Mutating a nanobody against a bacterial deaminase-reductase domain protein

The target is a bacterial bifunctional deaminase-reductase C-terminal domain-containing protein.

Target sequence: MTKLRVDFFTISLDGYGAGPNQSLDNPLGVGGESLHDWFVVTRAFRHMAGQNDGETGIDNDFAERGTKNLGAFIMGRNMFGPPQGGNWVNDTWKGWWGDNPPYHGPVFILTHYPRASITMEGGTTFHFVNDGIHAALKRATEAANGKDIRLAGGVATIRQYLQAGLIDQLHIPISPIILGTGEALFSGIDLLKLGYVVTEHVPTARATHIVLAKRK

Starting nanobody, numbered sequentially rather than by an antibody scheme: QVQLQESGGGLVQAGGSLRLSCAASGRTSIINGMGWFRKAPGKEREFVAAINLRFNLTYYADSVKGRFAFSRDNAKNTVYLQMNSLKPEDTAVYYCVATRALFPLGGDEGQYDYWGQGTQVTVSS

Every structure and binding outcome here is a computational prediction, not a measurement.

The first mutant combines R54→N and Y59→W in the binder's CDR2. R54 forms a salt bridge with target E33 and hydrogen-bonds to the backbone of D25, while Y59 rests against target R46, A49 and Q51. The mutant underperforms the parent sequence in silico and is dropped. W59 keeps the same neighbors but N54 has no steady partner, so the lost arginine contacts or the bulkier ring could be responsible.

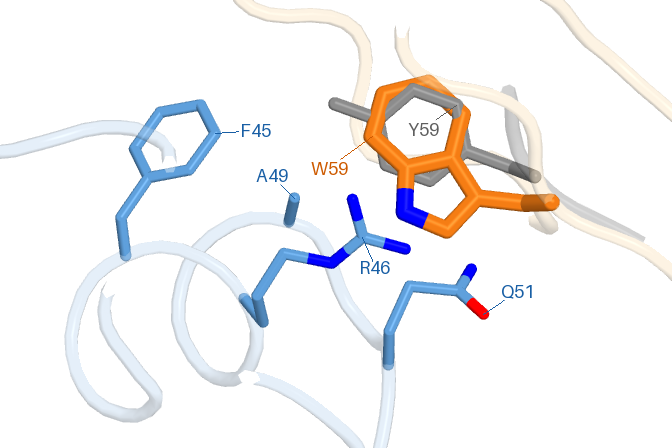
Y59→W beside target F45, R46, A49 and Q51, with the old side chain gray, the new one orange and target residues blue. Dashes in these pictures mark polar contacts in a single prediction; the text counts only contacts that most of the models share.

Next come D108→R and Q111→N in CDR3. D108 sits near the similarly charged target E121, and Q111 grazes target W97, G98 and D99. By the model, this mutant is more likely to bind, and it becomes the parent sequence. R108 forms salt bridges with target D99 and E121, while N111 meets G98 and hydrogen-bonds to the D99 backbone. Relief of charge repulsion plausibly helps, though either mutation may contribute.

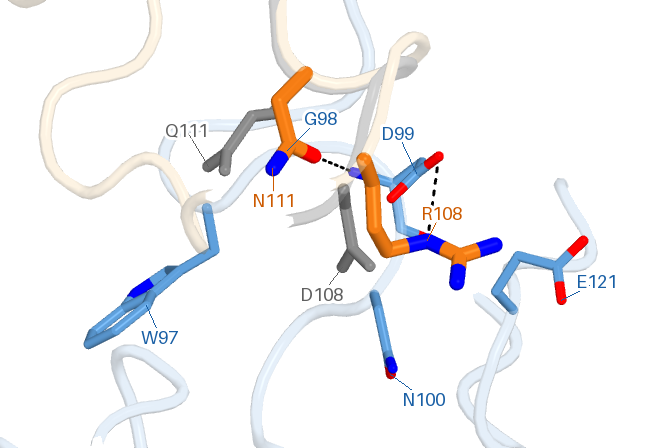
D108→R and Q111→N near target G98, D99 and E121.

R108→Y replaces the arginine behind those salt bridges with a neutral ring. Predicted binding is about the same, and R108 stays. Y108 lies against target N100 without either bridge, suggesting that positive charge is optional here.

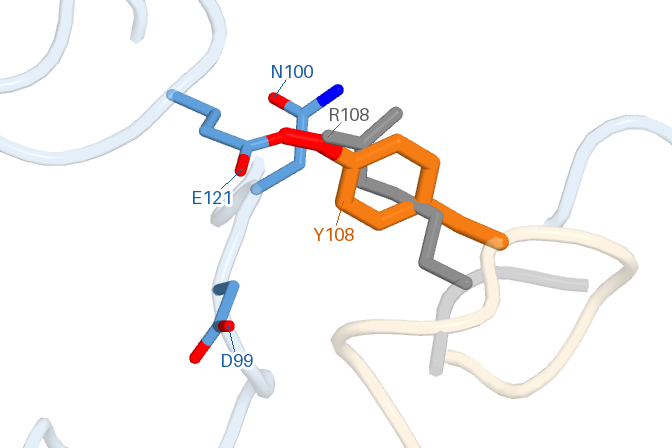
R108→Y beside target D99, N100 and E121.

P104→I changes a CDR3 proline that only brushes target A49. The mutant outperforms in silico and is carried forward. I104 packs against target W97, while binder L105 trades W97 and N100 for a backbone hydrogen bond to target Q51. The branched hydrophobic side chain probably suits the tryptophan ring, and removing proline may let the loop settle differently.

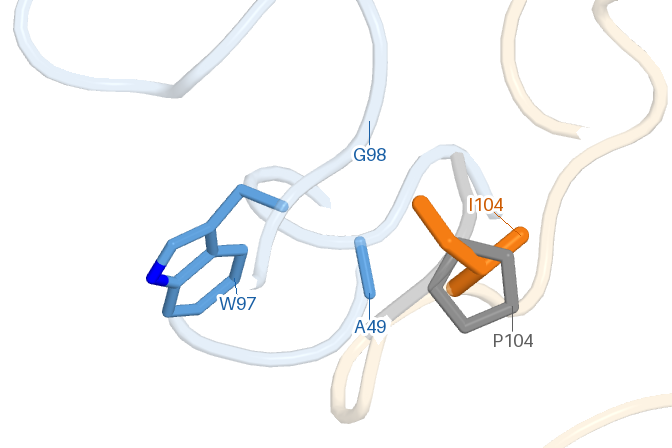
P104→I with target A49, W97 and G98.

G106→H and G110→W enlarge two CDR3 glycines, the first just reaching target A49, the second K94 and D99. The model finds this mutant far less likely to bind, so both glycines remain. H106 makes little contact, and although W110 hydrogen-bonds to target D99, the binder's I104 loses W97 and its L105 loses the bond to Q51. The added bulk may distort the loop.

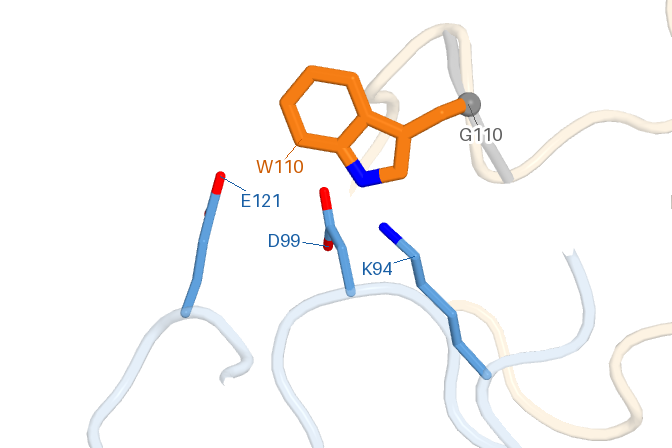
G110→W near target K94, D99 and E121, with the parent overlaid on the new pose.

Another mutant pairs R54→G, at the arginine holding target D25 and E33, with G110→S, at the glycine skimming target K94 and D99. It performs about like the parent in silico and is not adopted. G54 hardly reaches E33, but S110 hydrogen-bonds to K94 and D99. Either R54 is dispensable or the serine offsets its loss.

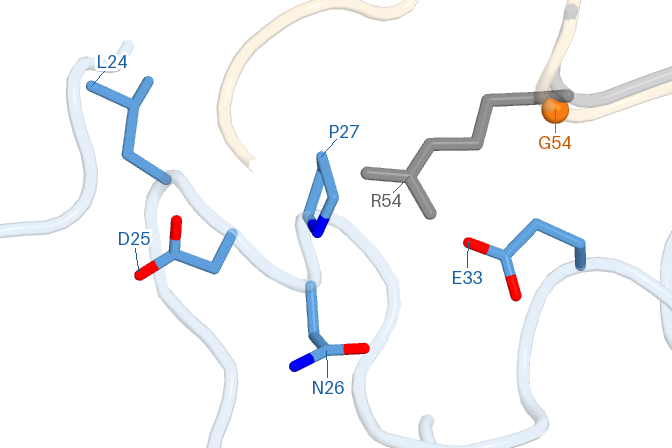
R54→G beside target D25, P27 and E33.

R108→D restores the original aspartate where arginine now pairs with target D99 and touches N100. Binding becomes less likely, by the model, and R108 is kept. D108 faces two target acids, D99 and E121. Since tyrosine is tolerated, avoiding repulsion seems to matter more than making a salt bridge.

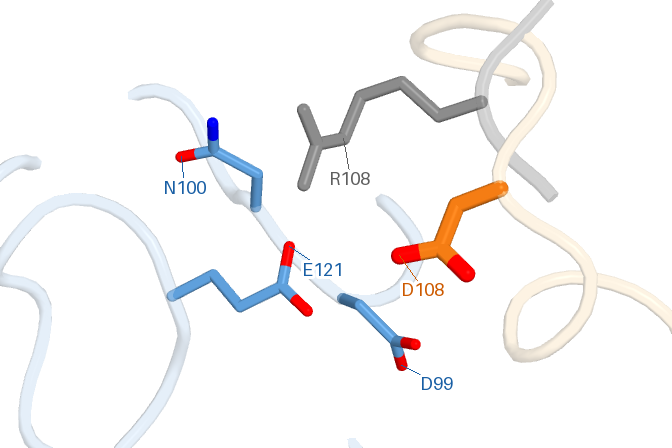
R108→D among target D99, N100 and E121.

In CDR2, F55→W and Y59→F exchange two aromatics. F55 lies against target L28, E33 and V40, and Y59 against Q51. Together the mutations outperform in silico and enter the parent sequence. W55 keeps those partners, reaches target H36 and hydrogen-bonds to the E33 backbone, while F59 still touches Q51. Tryptophan's larger ring and NH donor offer a likely explanation, but neither mutation is tested alone.

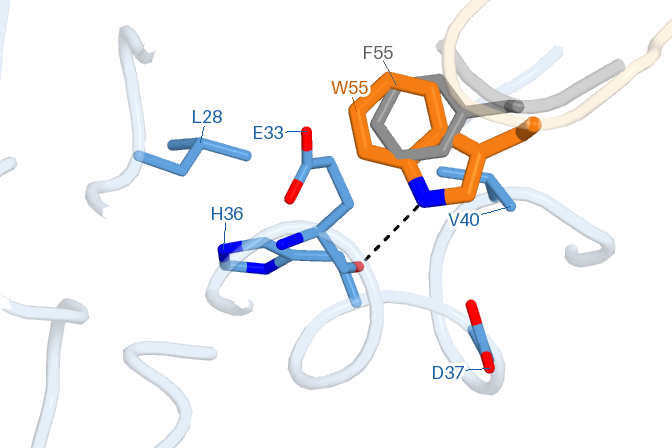
F55→W with target L28, E33, H36 and V40.

L102→Y and L105→F make two CDR3 leucines aromatic. L102 nestles against target P27, L28 and W96, and L105 against F45, R46, A49 and Q51. This mutant underperforms by a wide margin in silico and is discarded. Y102 retains its contacts, but F105 has no steady partner, and binder R54 loses its salt bridge to target E33. One or both rings may fit poorly in spaces that suit leucine.

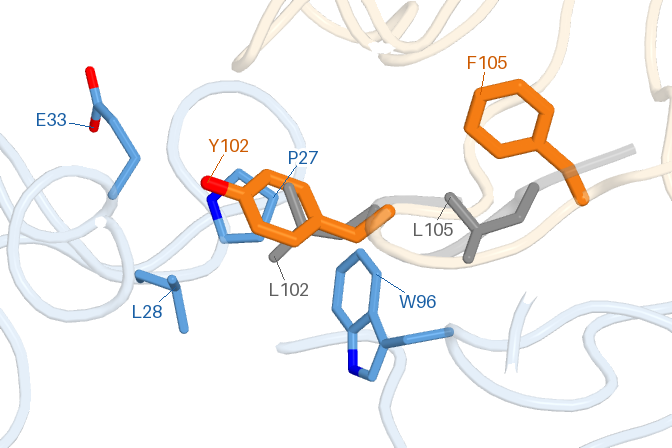
L102→Y and L105→F with target P27, L28, E33 and W96, the parent overlaid on the new pose.

A101→G removes a CDR3 methyl group resting on target W96. The model sees little difference in the likelihood of binding, so alanine stays. G101 only grazes W96, and binder R100 loses its salt bridge to target D91, suggesting that neither contact is decisive.

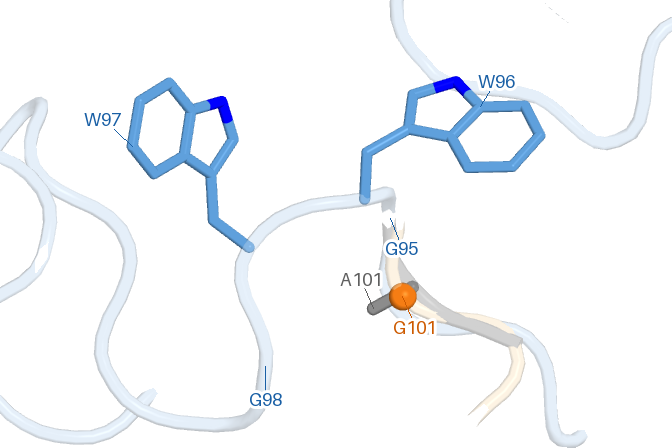
A101→G beside target W96 and W97.

F103→G removes a CDR3 ring that contacts target F45, W96 and W97, at a residue whose backbone hydrogen-bonds to that of W96. The mutant is far less likely to bind, by the model, and is set aside. G103 scarcely meets the tryptophans, the pose shifts, and binder W55 loses target L28 and E33. F103 appears to be a hydrophobic anchor that positions the rest of the interface.

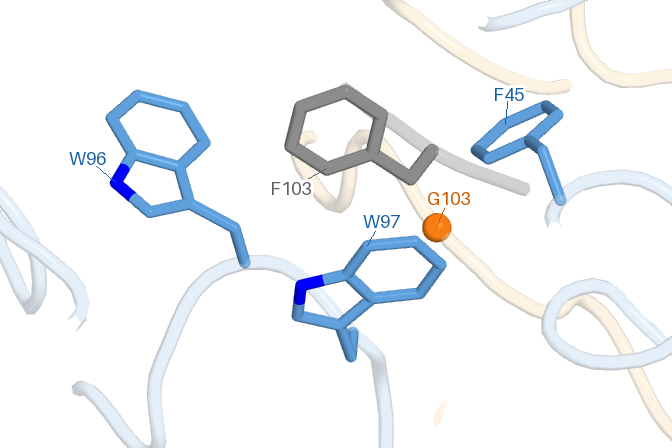
F103→G with target F45, W96 and W97.

L102→Y is now paired with G110→Q. L102 contacts target P27, L28 and W96, sharing a backbone hydrogen bond with W96, while G110 lightly touches K94 and D99. In silico the mutant underperforms heavily, and the parent stands. The binder takes a different pose, with Y102 on target P27 and E33, away from W96, and Q110 without a steady contact. Tyrosine is the common suspect in both L102 mutants, although it is never isolated.

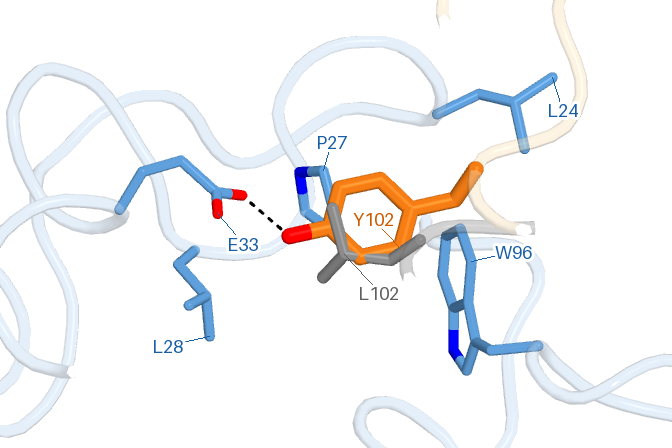
L102→Y near target P27, L28, E33 and W96.

F59→Y and L105→P alter two binder residues that touch target Q51. L105 also hydrogen-bonds to it through the backbone and covers target F45, R46 and A49. The model makes binding less likely, and neither mutation is kept. Y59 adds target A49, but P105 exchanges the leucine's contacts for W97, which binder I104 loses. Proline's rigidity and missing backbone NH may be responsible, though Y59 could contribute.

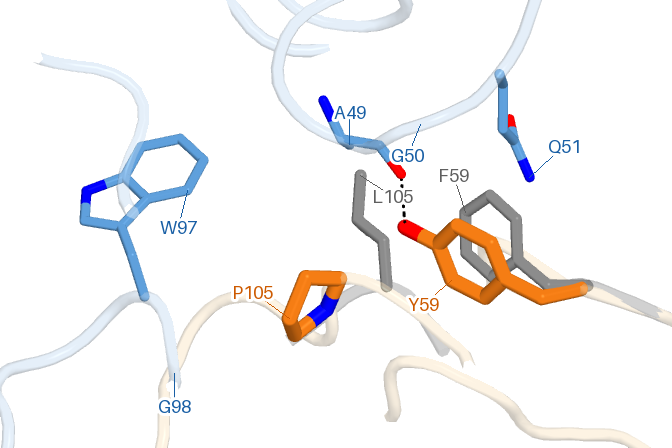
F59→Y and L105→P near target A49, Q51 and W97, with the parent overlaid on the new pose.

G106→M and G110→L put hydrophobic side chains on glycines that now skim target Q51, and K94 and D99, respectively. The mutant underperforms in silico and is not retained. M106 packs against Q51 and L110 against D99, but binder A101 loses target W96, and L105 loses F45 and R46. Filling these positions again seems to cost contacts elsewhere in the loop.

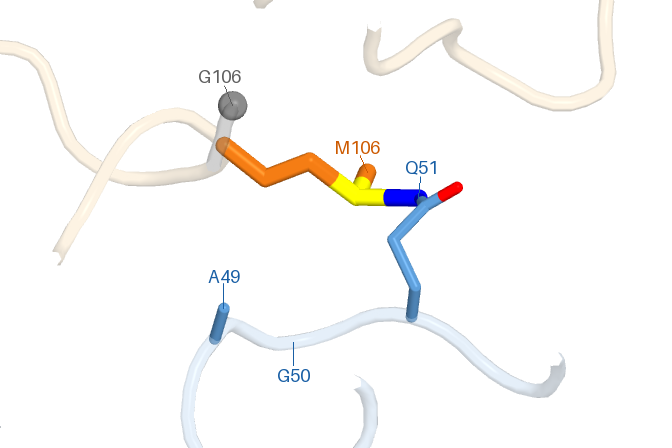
G106→M beside target A49, G50 and Q51.

The best design carries F55→W, Y59→F, P104→I, D108→R and Q111→N. By the model, it is far more likely to bind than the starting nanobody, and its interface is predicted with confidence.

Final sequence: QVQLQESGGGLVQAGGSLRLSCAASGRTSIINGMGWFRKAPGKEREFVAAINLRWNLTFYADSVKGRFAFSRDNAKNTVYLQMNSLKPEDTAVYYCVATRALFILGGREGNYDYWGQGTQVTVSS

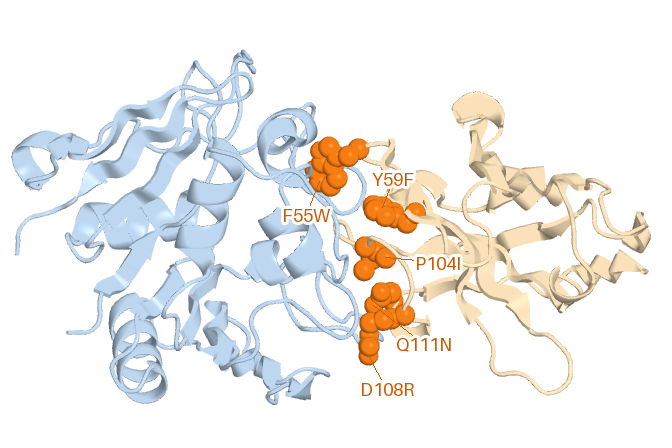
The final complex, with the target pale blue, the binder pale orange and the mutated side chains as orange spheres.

The predictions favor a hydrophobic CDR3 core: F103 against target F45, W96 and W97, flanked by aliphatic L102, I104 and L105, with backbone hydrogen bonds to target W96 and Q51. In CDR2 they favor W55 against the target helix bearing E33, H36 and V40, together with F59. Near target D99 and E121, they prefer a positive or neutral residue at binder position 108, accompanied by N111. They argue against an acid at 108 or loss of the ring at 103 and, less certainly because the mutations come in pairs, against tyrosine at 102, phenylalanine or proline at 105, and bulky residues at both 106 and 110.